# A helical minibinder against a tryptophan-bearing strand and its neighbouring loop

A tryptophan marked this site, sitting where a loop of proline, leucine and charged residues ran into a β-strand. It belonged to the target, a phosphoribulokinase/uridine kinase domain-containing protein from Streptomycetaceae. All structures and effects on binding described here came from computational prediction, and none from an experiment.

Target sequence: MTGVLAVAGGTASGKSTLAEALSLQCPESIALVHLDDYYVPAHDPLRGVWTVSAGGHAILDWNHPGSIDEAAVSAAIDMALARPGVRLVVVEGLFALTLPSVRERADWRVYVDAPDDVRLARKILRKIEVQRQDPRLSLLNYLQSGRDRHVAHVAPSRAVADLVVDGTHEGPEMLAAVLGLVGPLLSAVPDPLSDPAPAARPRRARAVTPRTHQLPAAAV

Starting binder, 65 residues: SKKEEFLKLIEELMELVKASPSKEDNAAIIEEANRIIRLVKAAGLEDDEELKKAMAAVLQYLANR

This is the structural model for those sequences.
């Protein structure tokens, strides 16, 4: 029996840390699909959604769900579900509850919620202290479009979540909340004598090796 | 024919870009580009090399001015 968990939330909400911590609970049984790995190529002129940078130039809109390659994401989920031993596929990303191709396949829907000011502070500290980069571009992109894109495309998806996790909580507390939701699936031991068709699940997904990995400027 | 229609739309968009020297117009032009991209995707033509070259020219012009 296999299931799909979608984990959404804003930039720096804690969603990636939670998804990674969850995958480490059962590394052989949990496949992790990061939506950030499936943006359309930034130089492909007929894919994605385009916007104006702070400098007035055309750039790919990394904060718009239309810039995710949904076909590649669907294939990744299919591949993950096909892997022997996988019981849970976790799909993590800004748009995990926004994209119908993910949301409709999810057996469980989690939104990691943190206040806008906390998420902005975390994003800037990560830029300065971890990435050792000038945060100015991140702030300009946030003011130019990132905030409004979050309000338009990410924040509303909270309403379709089965569980809203407080992203200001400590990591073990956040993990415990999600384990309470999906734990029964993860503790089930395969039994050859009890292997009927898993008809109760609406959908199964599988992971695919990401084709392109691009870090969105607004998400960093 | 759909391809020919899209090529014409992109060519008209390029002429609009050239006629609009101000960066202030870039947002409206990019929004029209997004509309054409949606139509091309709906027709299944997003991998057509001629359409890709035509739109790339528009977006590069806007990216570089």
């Amino acid at each position: 029996m296999t299931g799909v968990l979608a984990v959404a939330g804003g930039t720096a909400s804690g969603k990636s840390t939670l998804a990674e911590a969850l995958s480490l609970q059962c590394p052989e049984s949990i496949a992790l699909v990061h939506l950030d790995d499936y943006y359309v190529p930034a130089h492909d002129p007929l894919r994605g959604v385009w916007t104006v940078s702070a400098g007035g130039h055309a750039i790919l809109d990394w904060n718009h769900p239309g810039s995710i390659d949904e076909a590649a994401v669907s294939a990744a989920i299919d591949m993950a579900l096909a892997r022997p031993g996988v019981r849970l596929v976790v799909v993590e990303g800004l748009f995990a509850l926004t994209l119908p191709s993910v949301r409709e396949r999810a057996d469980w829907r989690v939104y990691v919620d943190a206040p806008d000011d906390v998420r902005l502070a975390r994003k800037i500290l990560r830029k300065i202290e971890v990435q050792r980069q000038d945060p100015r571009l991140s702030l300009l992109n946030y003011l130019q479009s990132g905030r409004d894109r979050h309000v338009a495309h990410v924040a509303p998806s909270r309403a379709v979540a089965d569980l809203v996790v407080d992203g200001t909580h400590e990591g073990p507390e956040m993990l415990a909340a999600v384990l309470g939701l999906v734990g029964p699936l993860l503790s089930a031991v395969p039994d050859p004598l009890s292997d009927p068709a898993p008809a109760a699940r609406p959908r199964r997904a599988r992971a695919v090796t990401p084709r392109t990995h691009q870090l969105p400027a607004a998400a960093v | 024919s759909k391809k020919e229609e899209f090529l014409k739309l992109i060519e008209e968009l390029m002429e609009l870009v050239k006629a609009s020297p101000s960066k202030e117009d870039n947002a409206a032009i990019i929004e029209e580009a997004n509309r054409i991209i949606r139509l091309v995707k709906a027709a299944g033509l997003e991998d057509d090399e001629e359409l890709k070259k035509a739109m790339a020219a528009v977006l590069q012009y806007l990216a570089n001015r």

The binder's helix 2 lay against the target's strands, with I30 and N34 meeting the tryptophan, W50. Helix 3 covered the target's loop residues P45 and L46. Each variant was made from the best design so far, called the reference, and compared with it. Edits always refer to the binder.

## The strand face and the loop's charged rim

I30Q + A63I underperformed the starting design in silico and was set aside. In helix 2, I30 had spanned the target's W50, T51, V52 and A58, whereas glutamine engaged only T51, to which it hydrogen-bonded. In helix 3, position 63 lost its backbone hydrogen bond to target H57. Either loss could have outweighed the packing gained elsewhere.

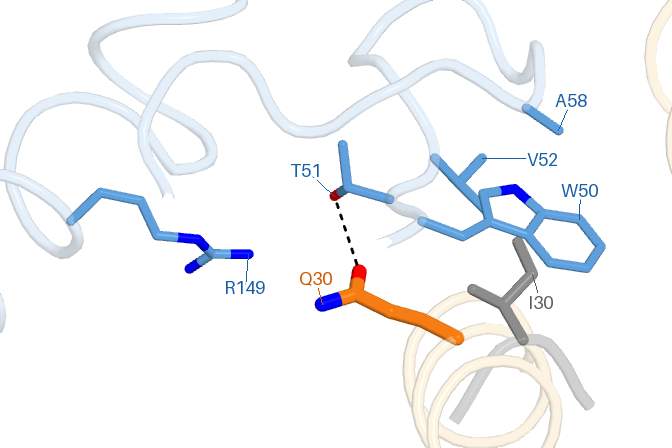
I30Q beside target W50, T51, V52 and A58, with the old side chain in gray, the new one in orange and target residues in blue. Throughout, dashed lines are the polar contacts of just the one model drawn; the description keeps to bonds found in a majority of the models.

D47E was predicted to be neutral, and the reference stood. The longer acid in the binder's loop gave up a salt bridge to target R47 and approached the like charge of target D44, while binder K41 gained a hydrogen bond to the R47 backbone. These changes may have cancelled, or may all have mattered little.

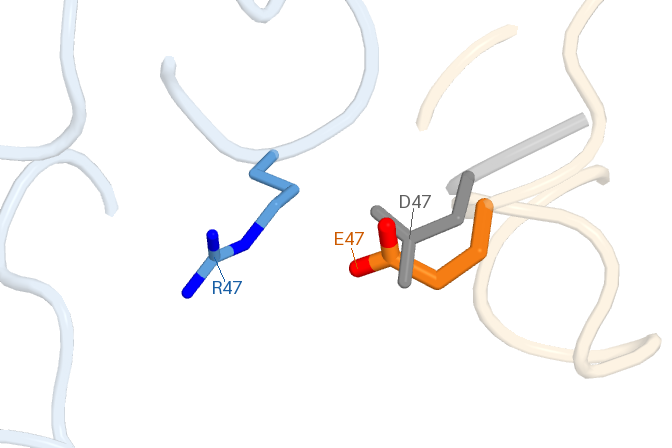
D47E beside target R47.

N34L was predicted to be strongly deleterious. The helix 2 asparagine had rested against target V49 and W50 and hydrogen-bonded to the W50 backbone. With leucine, the binder could not be placed reliably. Leucine is similar in size but has no amide, which suggested that the polar bond helped locate the helix.

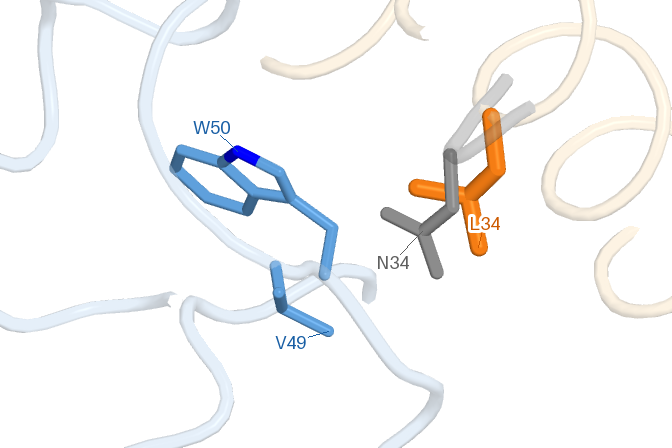
N34L beside target V49 and W50.

## Around the loop leucine

L51M made no appreciable difference by the score. Both side chains at this helix 3 position only grazed target L46, so methionine's flexibility brought no new packing.

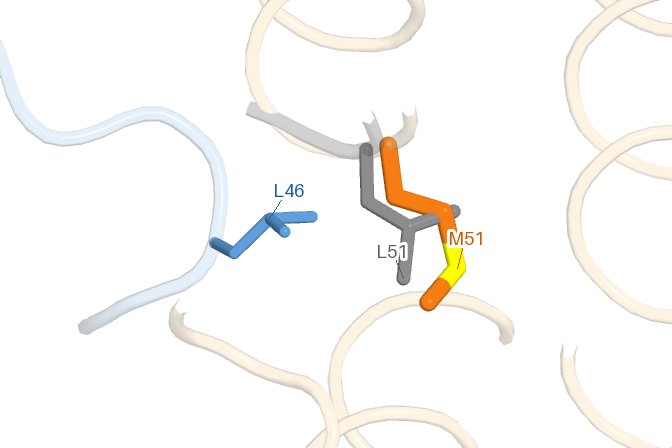
L51M beside target L46.

For K52V, the predicted effect was also neutral. Valine lay against target P45 and L46 as the helix 3 lysine had, suggesting that lysine had contributed through its hydrocarbon stem more than its charge.

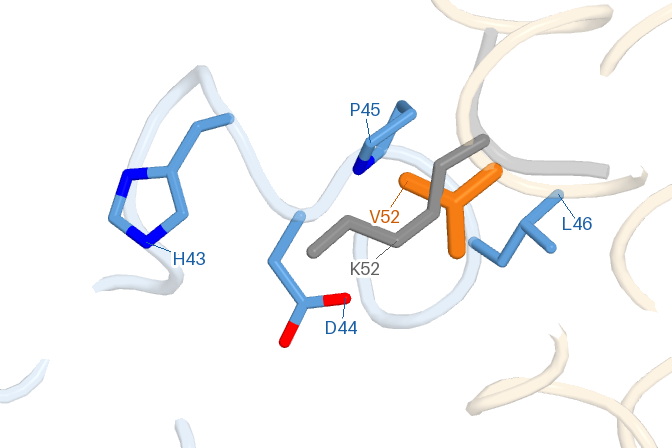
K52V beside target D44, P45 and L46.

V40I was expected neither to help nor to hurt. The added carbon in helix 2 turned a glancing contact with target L46 into closer packing, but to no evident benefit. The starting design remained the reference.

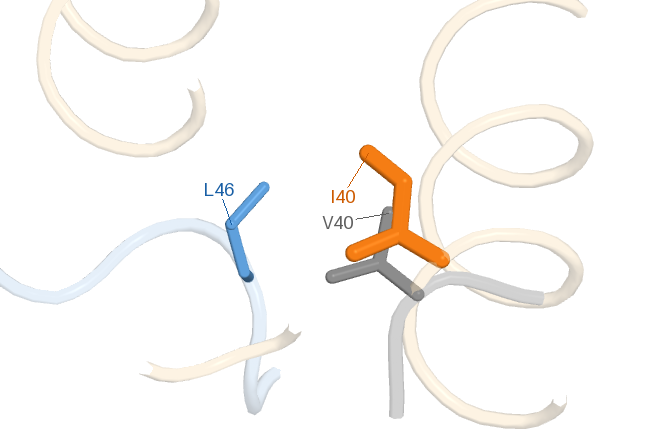
V40I beside target L46.

## Along helix 2

A27F + A56G outperformed the reference in silico and replaced it. Alanine 27 had scarcely reached target V52, while phenylalanine lay against both V52 and Q144. Glycine in helix 3 gave up most of the contact with target P45. Binder N26 also gained packing on V52, and binder K41 a hydrogen bond to the backbone of target R47. The ring's broader coverage was a plausible cause, although neither edit was tried alone.

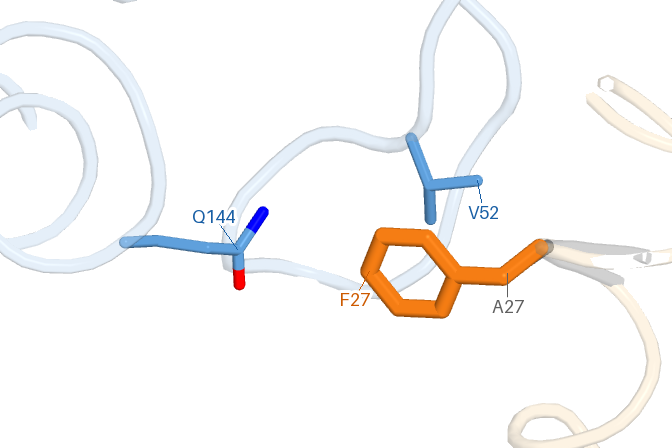
A27F beside target V52 and Q144.

The predicted effect of I37F was strongly negative. Isoleucine had nestled against target L46, and phenylalanine left the complex without a dependable arrangement. The ring was probably too bulky for the space between helix 2 and the target's loop.

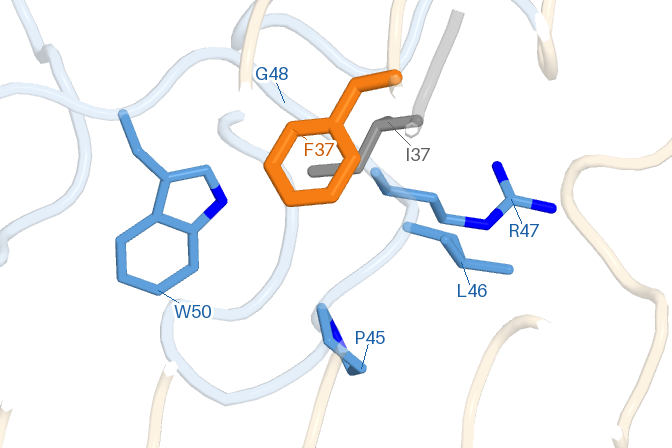
I37F beside target P45, L46, R47, G48 and W50.

N34Q + L45F was far inferior by the score. N34 had bonded to the backbone of target W50, and L45 in the binder's loop had only brushed target L46. The variant's docking was too uncertain to assign new contacts. Glutamine carries its amide one carbon farther out, so a need for asparagine's exact reach would fit both this result and N34L, but L45F could also have been responsible.

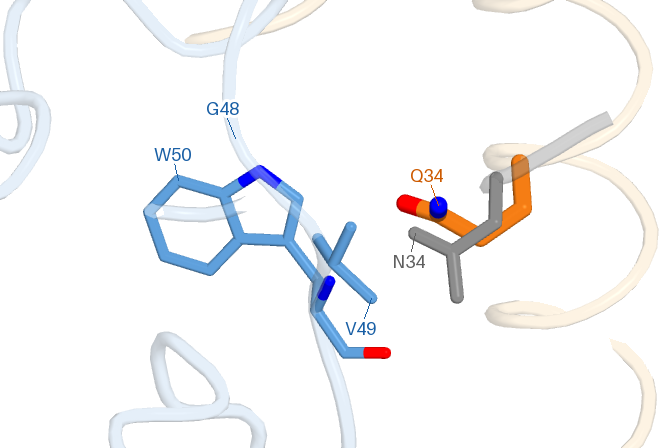
N34Q beside target G48, V49 and W50.

## Helix 3 against the target's loop

M55W was expected to hurt considerably. Like methionine, tryptophan contacted target P45 and L46, and it added a hydrogen bond to the P45 backbone. However, binder K41, L62 and A63 lost their hydrogen bonds to target R47, A58 and H57, respectively. The large indole may have shifted the binder, gaining a local bond at the expense of more distant ones.

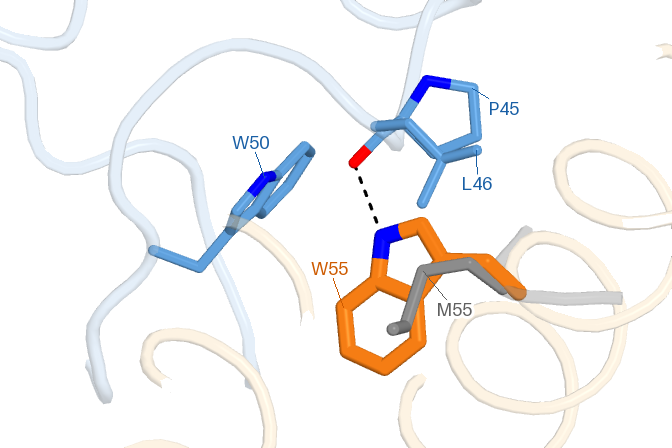
M55W beside target P45, L46 and W50.

K52R was predicted to be beneficial and was carried into the reference. Arginine kept lysine's contact with target L46 and added a salt bridge to target D44, presumably because its longer side chain and broad guanidinium group reached the carboxylate more easily.

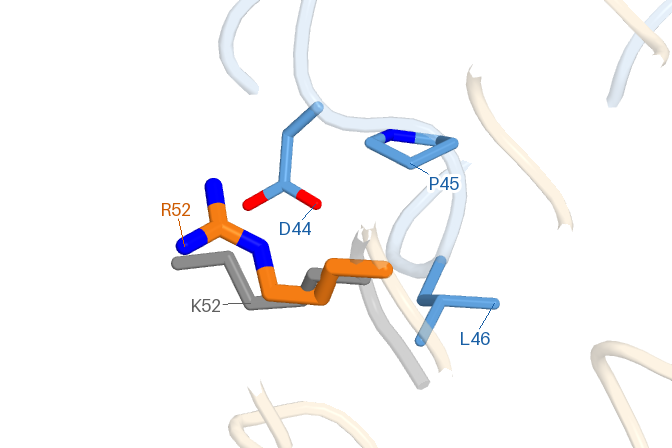
K52R beside target D44, P45 and L46.

R52I performed about as well as this new reference in silico, and arginine stayed. Isoleucine lost the bridge to target D44 but lay against both P45 and L46, so nonpolar packing could apparently substitute for the charge pair. Valine had touched the same residues without improving on lysine, a difference the contacts did not explain.

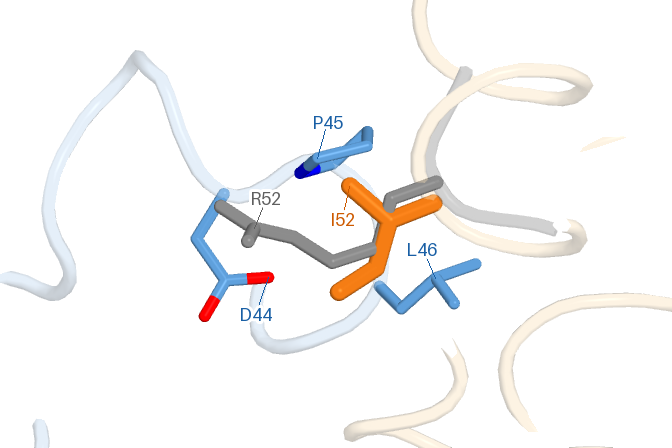
R52I beside target D44, P45 and L46.

F27P + R52K underperformed by a wide margin in silico. Proline still touched target V52 but lost Q144, and lysine retained target L46 but lost the bridge to D44. Reversing K52R probably accounted for part of the decline. Proline, which lacks a backbone NH, may also have disturbed helix 2.

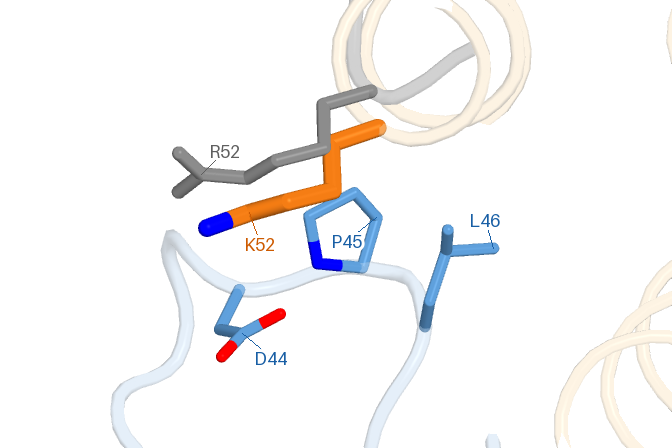
R52K beside target D44, P45 and L46.

K41R + R52I was level with the reference by the score and was not adopted. Arginine in helix 2 preserved the hydrogen bond to the backbone of target R47 and added packing on L46 and R47. Isoleucine again exchanged the bridge to target D44 for contact with P45. Since R52I alone had been neutral, K41R appeared to add little.

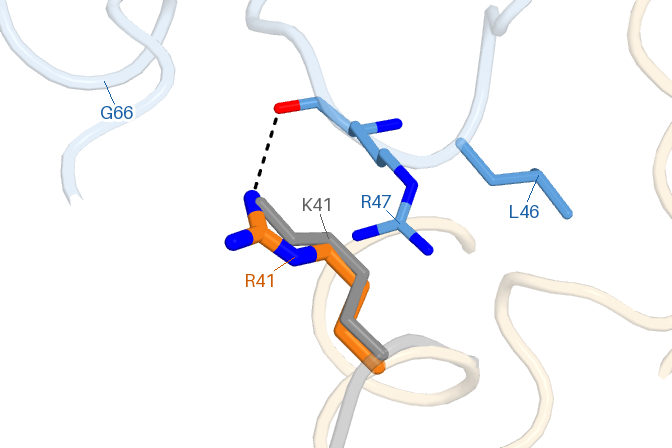
K41R beside target L46 and R47.

## Between the proline and the tryptophan

For I37W, the predicted effect was severely negative. Where isoleucine had fitted against target L46, tryptophan yielded no trustworthy placement of the binder. Together with I37F, this suggested a space suited to a branched aliphatic group and too tight for an aromatic ring.

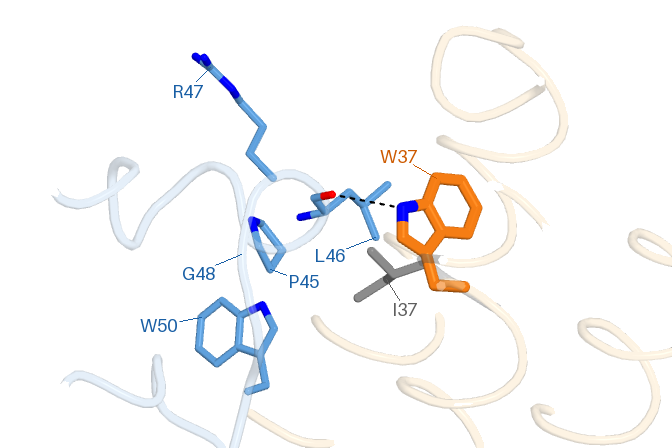
I37W beside target P45, L46, R47, G48 and W50.

L59F was superior by the score and became the reference. The helix 3 leucine had touched target P45 and W50, and phenylalanine kept both while extending to A58. Binder N34 and R52 gained packing on target V49 and P45, respectively. Against this, binder K41 and L62 lost hydrogen bonds, M55 lost contact with target L46, and R52 came near the like charge of target R47. Aromatic rings pack well against proline and tryptophan, which may have outweighed those costs.

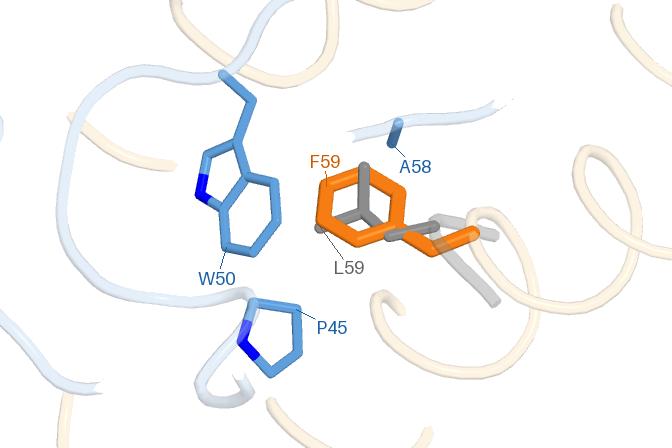
L59F beside target P45, W50 and A58.

## Where the binder's loop meets helix 3

L51I + M55L was predicted to be highly deleterious, conservative though both edits were. Position 51 largely withdrew from target L46, while position 55 added L46 to its contact with P45. Binder K41 gained hydrogen bonds to the target's backbone, but binder N34, R52 and F59 lost their packing on V49, P45 and A58, the contacts that had arrived with L59F. Altered branching may have reseated helix 3, though the effect could not be assigned to either edit.

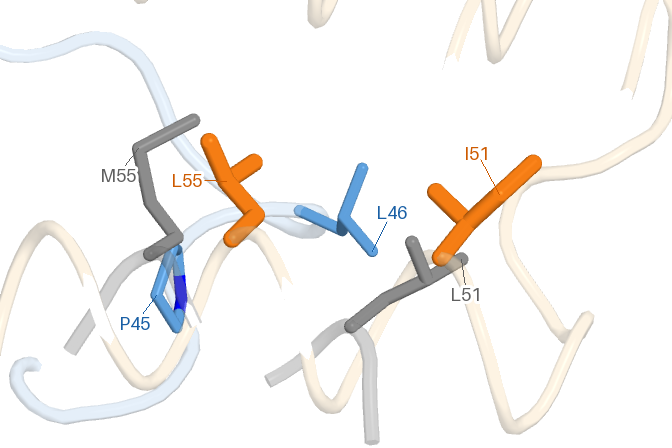
L51I and M55L beside target P45 and L46.

D47P had a neutral predicted effect and was not kept. Proline in the binder's loop replaced the salt bridge to target R47 with packing on L46, and binder R52 no longer sat close to R47's positive charge. As with D47E, the bridge appeared dispensable.

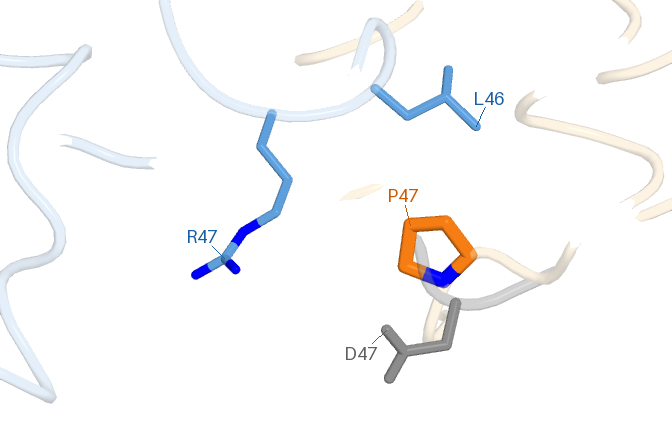
D47P beside target L46 and R47.

## The whole interface

The best design carried A27F + K52R + A56G + L59F. It far outperformed the starting design in silico, and its interface was predicted with confidence.

Final binder: SKKEEFLKLIEELMELVKASPSKEDNFAIIEEANRIIRLVKAAGLEDDEELRKAMGAVFQYLANR

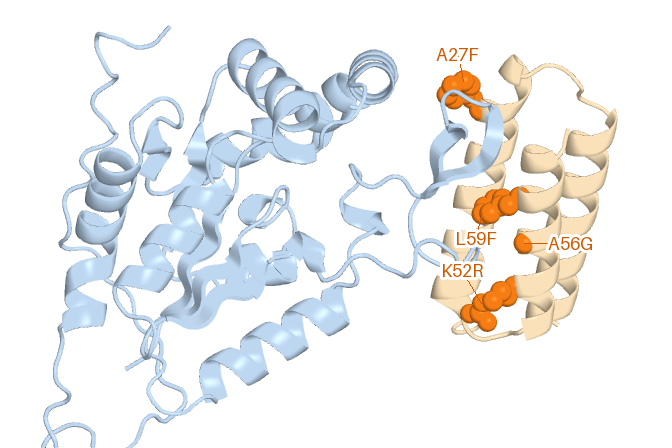
The final complex, with the target in pale blue, the binder in pale orange and the side chains that differ from the start as orange spheres.

On helix 2, the predictions favored nonpolar coverage of the target around a well-placed polar group. This meant isoleucine at binder position 30 across the strands, asparagine at 34 to bond with the backbone of target W50, and isoleucine at 37 against target L46. Phenylalanine at 27, over target V52, was favored in combination with glycine at 56.

On helix 3, they favored phenylalanine at 59 across target P45, W50 and A58, with leucine at 51 and methionine at 55 against the target's loop. Position 52 accepted either arginine reaching target D44 or isoleucine covering P45 and L46, and binder positions 40, 41 and 47 tolerated the replacements tried.

The predictions argued against leucine at 34, aromatic rings at 37 and tryptophan at 55. Paired edits also cast doubt on glutamine at 30 or 34, proline at 27, and altered branching at 51 and 55. Added bulk was favored only where the target seemed to have room for it.